Engineer: The target is the cellobiose-specific IIA component of a PTS system from the Terrabacteria group.

Target sequence: MEEEKSPMTGMTQEEKDEYVMGKAMDIIMGSGDARLHASKAMDHIAKGELDEAKAELKEADKLQAEAHNVQTEMIQGDIRGGDEKMGYYVLFAHAQDTLMTIQVEINMTKSMLKIAKNYEKRLADLEAKVQG

Starting nanobody, numbered sequentially: DVQLVESGGGLVQPGGSLRLSCAASGFTSNTKLLSWFRQAPGKEREFIGAISISDGKTYYAVSEKGRFTISRDNSKNTLYLQMNSLRPEDTAVYYCAALVEPEGLFGPIFNLYWGQGTLVTVSS

This is the structural model for those sequences.
Amino acid sequence: MEEEKSPMTGMTQEEKDEYVMGKAMDIIMGSGDARLHASKAMDHIAKGELDEAKAELKEADKLQAEAHNVQTEMIQGDIRGGDEKMGYYVLFAHAQDTLMTIQVEINMTKSMLKIAKNYEKRLADLEAKVQG
Amino acid sequence: DVQLVESGGGLVQPGGSLRLSCAASGFTSNTKLLSWFRQAPGKEREFIGAISISDGKTYYAVSEKGRFTISRDNSKNTLYLQMNSLRPEDTAVYYCAALVEPEGLFGPIFNLYWGQGTLVTVSS
């Protein structure tokens, strides 16, 4: 059976610090890319381009899930302890804050899409009655 | 707005060295790190290393330690990446990025602002 230990096994403290920094940067990068797509989705909602907004939110979900996987692997390693214990790093804490904040932004944009679809339907129904 | 322009990319033989530059402007007090990333064809963008603006400390991805050196010329607002002992697998587009904590309604969100990238090709 193949060993599946973290790359942190056998690292010096300096190496662990740099590894955790790199993972924090990966989370920030991935969540930032996801946020870009969520922002594009909101712009589409504002223009009534609801199918395009949905497509952007799908991409945002994909990128956010990938960033969340990085966080999950780090947390699971820290819980296991030993060589995999990372301890507290301010930038990693900020990376986690960034990840969670962007998740809320994505969730709110999804809610706005649902609201926009509902109102678009109601306006179309009303317009049909007025015209005819 | 933070603006970043990379330069110094090109063709280099295996075992060679190359120095990349990143001209940076538009910094605010929220600009925390200047960093290098790269993206090889068909691969995800990966972190190389960073330098802290406040204290000048450098951080490297463990896999690149010893071959790459990050430095900064504060007087010119220029970030450098010195790459030694280059290998064909170092072929990638290299990006400079600034890590910025924006002020905003939803609290501190760290964002990366990217340059356009500079291509490095390591080949015979």

Analyst: All structures and binding effects here are computed estimates, untested by experiment.

Engineer: The first round changes the binder with Y59→R in CDR2 and L99→D in CDR3. Y59 rests against target M21, and L99 against target I28. How does the interaction change?

Analyst: It is predicted to be greatly diminished, with no reliable binding pose. Putting charges against these nonpolar side chains is probably costly. The starting design stays the parent.

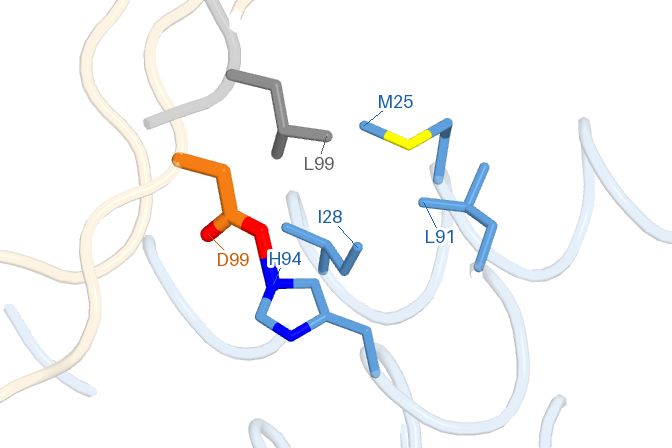
L99→D near target M25, I28, L91 and H94, with the old side chain gray, the new one orange and target residues blue. Throughout, dashed lines are the polar contacts of just the one model drawn; only those that persist from model to model count as bonds in the text.

Engineer: What do S35→N, Y59→W and P108→S do? Y59 contacts target M21, while S35 and P108 graze target M25 and T98, respectively.

Analyst: They loosen the predicted interaction, and no clear pose emerges. Tryptophan may fit poorly against M21, but any of the three could be responsible.

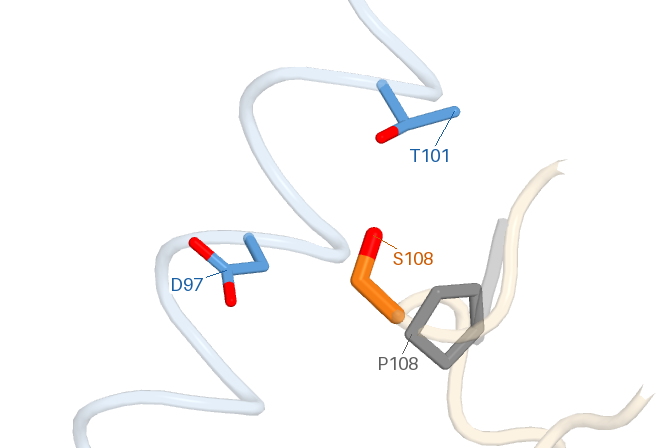
P108→S near target D97 and T101.

Engineer: In CDR3, F110 contacts target I28, L91 and H94, and its backbone hydrogen-bonds to T98. N111 hydrogen-bonds to target R35, and L112 covers target I28 and M29. Are F110→L, N111→I and L112→G a gain or a loss?

Analyst: Neither, by prediction, so the parent stays. All three new residues make only glancing contact. New contacts elsewhere, including a hydrogen bond from binder W114 to target D33, may compensate.

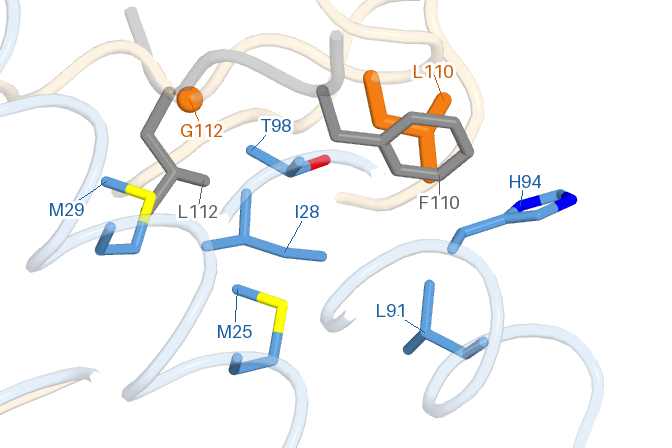
F110→L and L112→G near target I28, M29, L91 and H94.

Engineer: How do L33→G, I109→V and N111→G alter the interaction? L33 in CDR1 meets target M21, I109 lies against target T98 and T101, and N111 bonds to target R35.

Analyst: The modeled interaction is sharply diminished, without a dependable pose. Each change shortens a contacting side chain, and the glycines may also make the loops floppier.

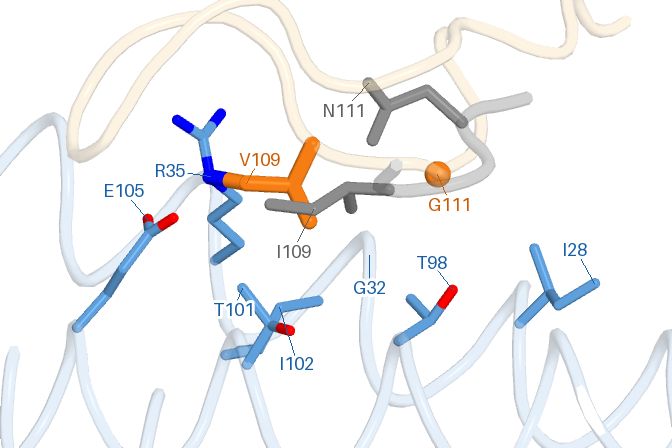
I109→V and N111→G near target R35, T98 and T101.

Engineer: What do E103→P and F110→L do? E103 has no steady target contact, and F110 sits against target I28, L91 and H94.

Analyst: They tighten the predicted interaction, and this becomes the parent. L110 nestles against target I28, H94 and T98, keeping the backbone bond. Binder E101 gains a hydrogen bond to target H94, and I109 reaches target R35. Leucine may seat the loop better, or proline may stiffen it.

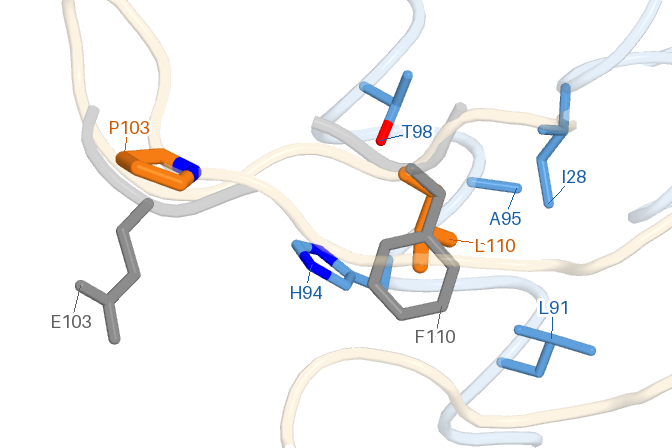
F110→L and E103→P, with target I28, H94 and T98.

Engineer: Would Y59→E and I109→T be a gain or a loss? Y59 still touches target M21, and I109 now meets target R35, T98, T101 and I102.

Analyst: A large predicted loss, with no convincing placement of the binder. Both positions become more polar, which probably weakens their packing.

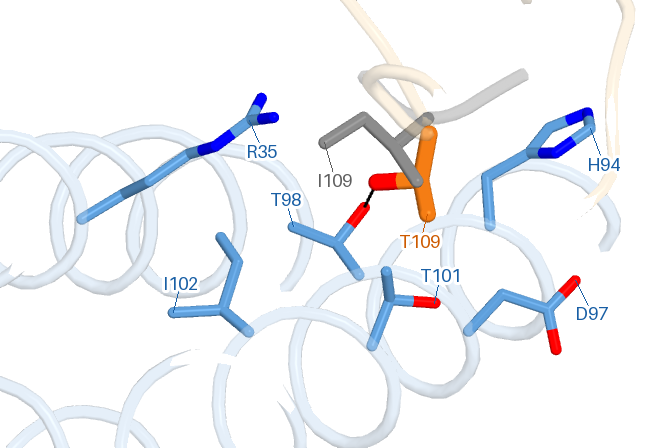
I109→T near target R35, T98, T101 and I102.

Engineer: How do L33→I, P108→K and I109→H affect the interaction? L33 now brushes target M21 and L91, P108 brushes target H94, and I109 fills the patch around target T98.

Analyst: It is predicted to be much weaker, and the pose is uncertain. Histidine's polar ring may suit that patch poorly, though its effect isn't isolated.

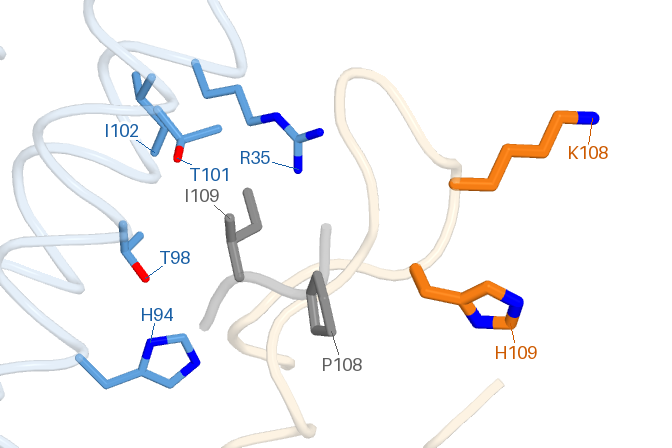
I109→H and P108→K laid onto the parent's pose, near target R35, H94 and T98.

Engineer: What do Y59→F, P108→Q and L110→H do? Y59 contacts target M21, P108 skims target H94, and L110 lies against target I28, H94 and T98.

Analyst: They greatly loosen the modeled interaction, leaving no trustworthy pose. A polar ring beside target I28 is one plausible cause, and losing the tyrosine hydroxyl is another.

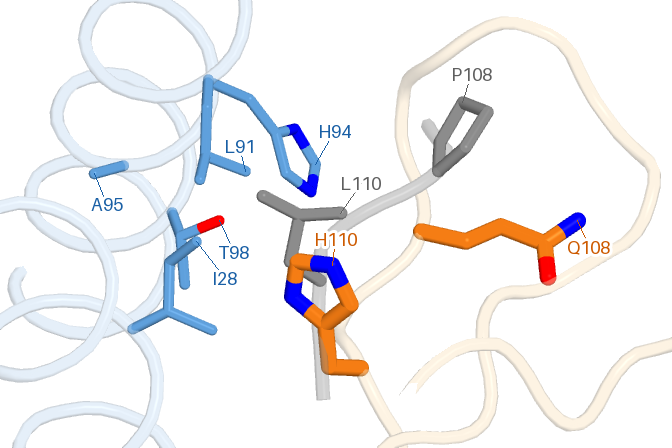
L110→H and P108→Q near target I28, H94 and T98.

Engineer: Are L33→G and K57→S a gain or a loss? L33 lightly touches target M21 and L91, while K57 has no lasting contact.

Analyst: A heavy predicted loss, with no settled pose. Such sparse contacts don't explain it, although glycine might destabilize CDR1.

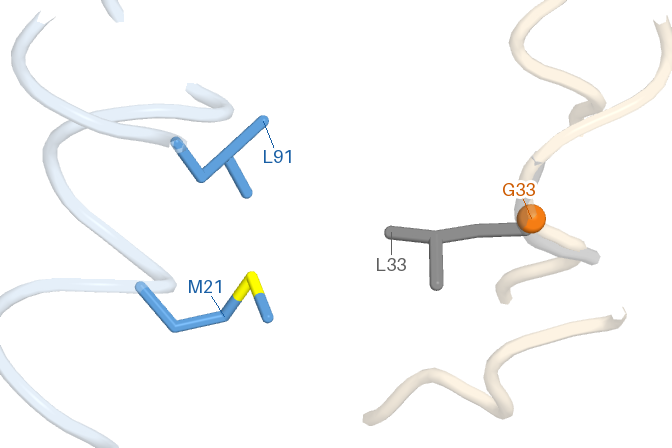
L33→G laid onto the parent's pose, near target M21 and L91.

Engineer: How do S35→Y, F106→I and I109→E alter things? S35 grazes target M25, F106 covers target V104 and M108, and I109 meets target R35, T98, T101 and I102.

Analyst: The computed interaction is severely diminished, and the binder has no clear placement. Glutamate could pair with R35 but probably can't replace isoleucine's packing. The other changes may also spoil the fit.

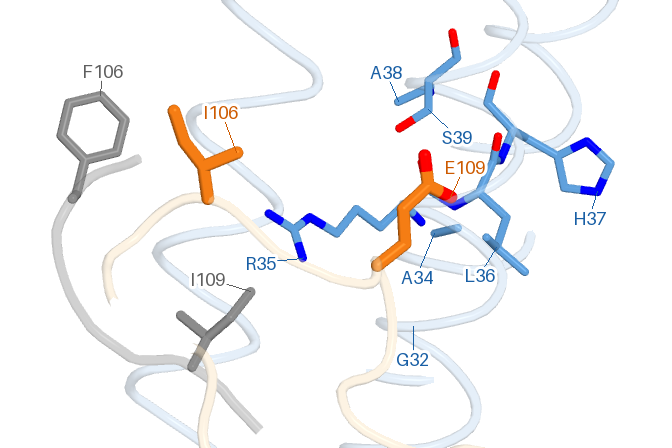
I109→E and F106→I laid onto the parent's pose, with target G32, R35 and L36.

Engineer: What do S52→E and K57→S do? Neither CDR2 residue steadily touches the target.

Analyst: They loosen the predicted interaction greatly, with no reliable pose. Direct contacts offer no explanation. Both make the binder more negative, which might be unfavorable near target E14 and E18.

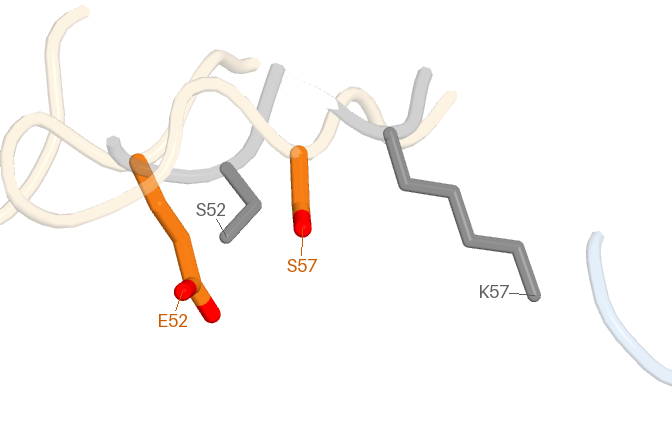
S52→E and K57→S, with no target residue close enough to draw.

Engineer: Would Y59→F and L110→N be a gain or a loss? Y59 leans on target M21, and L110 on target I28, H94 and T98.

Analyst: A large loss in the predictions, without a credible pose. Asparagine is near leucine's size but polar, so it probably suits I28 poorly. Again, Y59→F may share the blame.

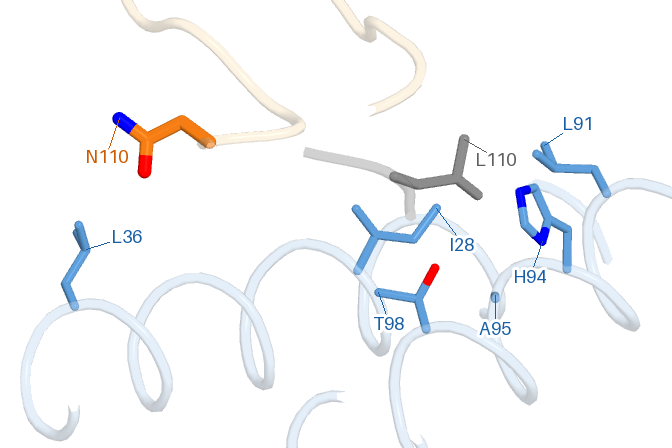
L110→N laid onto the parent's pose, near target I28, H94 and T98.

Engineer: How do S35→Y and L99→V change the interaction? S35 just reaches target M25, and L99 presses on target I28.

Analyst: It is expected to be far weaker, and the pose is unresolved. Tyrosine may crowd M25, while the shorter valine may fall short of I28.

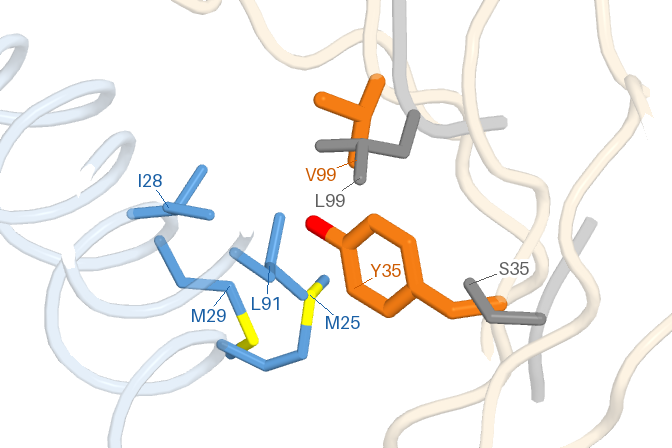
L99→V and S35→Y near target M25, I28 and M29.

Engineer: What do L33→I, T58→K and N111→L do? L33 brushes target M21 and L91, T58 has no steady contact, and N111 now only grazes target I28 and G32.

Analyst: They tighten the modeled interaction, giving a new parent. I33 sits against target M21, K58 skims target E18, and L111 skims target I28 and R35. Binder Y59 and F106 gain contact with target E18 and E105, respectively. Added packing and a positive charge near E18 may both help.

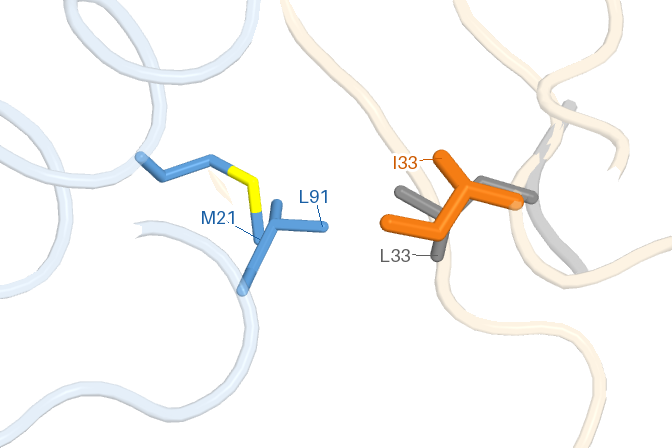
L33→I near target M21 and L91.

Engineer: Are I33→L, P102→E and P103→E a gain or a loss? I33 contacts target M21, and neither proline has a steady target partner.

Analyst: A predicted gain, and this becomes the parent. L33 lightly touches target M21, M25 and L91, and the glutamates make no lasting contact, so the contacts don't explain it. Evidently neither I33 nor P103 is essential.

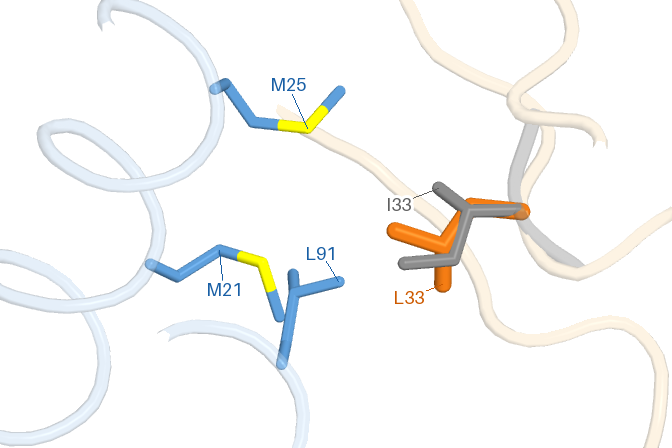
I33→L near target M21, M25 and L91.

Engineer: How do L105→R and L112→W alter the interaction? Binder L105 lies against target E105 and hydrogen-bonds to it through the backbone. L112 covers target I28 and M29.

Analyst: It is predicted to be greatly diminished. Both positions keep their contacts, and W112 adds target M25, which binder F37 loses. The bulky ring may displace framework packing, though arginine could also contribute.

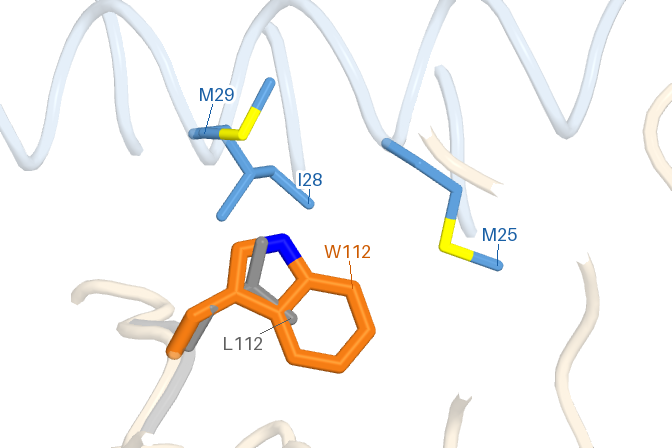
L112→W near target M25, I28 and M29.

Engineer: What do T31→V, E103→P and P108→R do? T31 and E103 have no steady contact, and P108 grazes target T101.

Analyst: They loosen the predicted interaction. V31 and P103 make no steady contact either, R108 still grazes T101, and binder V62 picks up target E15. These contacts don't account for the loss.

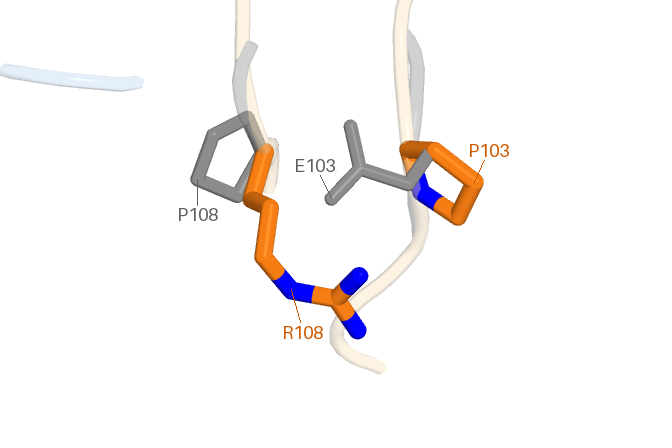
P108→R and E103→P, with no target residue close enough to draw.

Engineer: Which design ranks best overall?

Analyst: The parent from round fifteen, which differs from the start by T58→K, P102→E, F110→L and N111→L. It is predicted to bind far better than the start, with moderate confidence in its interface.

Its sequence: DVQLVESGGGLVQPGGSLRLSCAASGFTSNTKLLSWFRQAPGKEREFIGAISISDGKKYYAVSEKGRFTISRDNSKNTLYLQMNSLRPEDTAVYYCAALVEEEGLFGPILLLYWGQGTLVTVSS

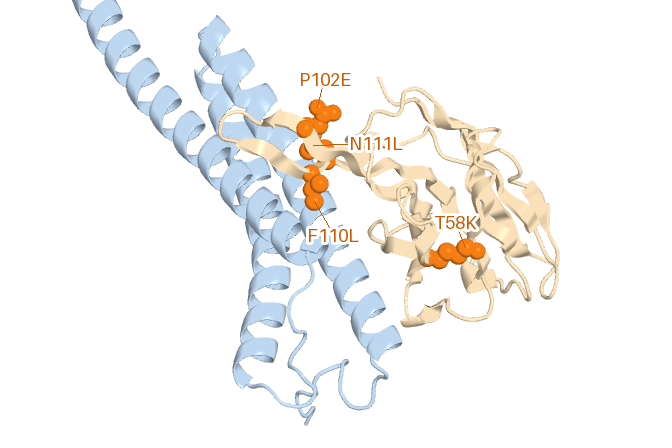
The whole final complex, with the target pale blue, the binder pale orange and side chains that differ from the start as orange spheres.

Engineer: What does this target want from a binder?

Analyst: The predictions favor nonpolar cover for its helices. Binder F37, F47, Y59 and W114 set aromatic rings against target M21, M25 and M29, while leucines at binder 99, 110 and 112 surround target I28. Binder I109 meets target R35, T98 and T101, and F106 covers target V104, E105 and M108. Binder K65 forms salt bridges with target E14 and E18, and backbone hydrogen bonds join binder Y60, L105 and L110 to target E18, E105 and T98, respectively.

They disfavor polar residues at binder 99, 109 and 110, shortening L99 or I109, replacing Y59, glycine at 33, serine at 57, and added bulk at 35 or 112. Every round combines changes, so these preferences remain inferences.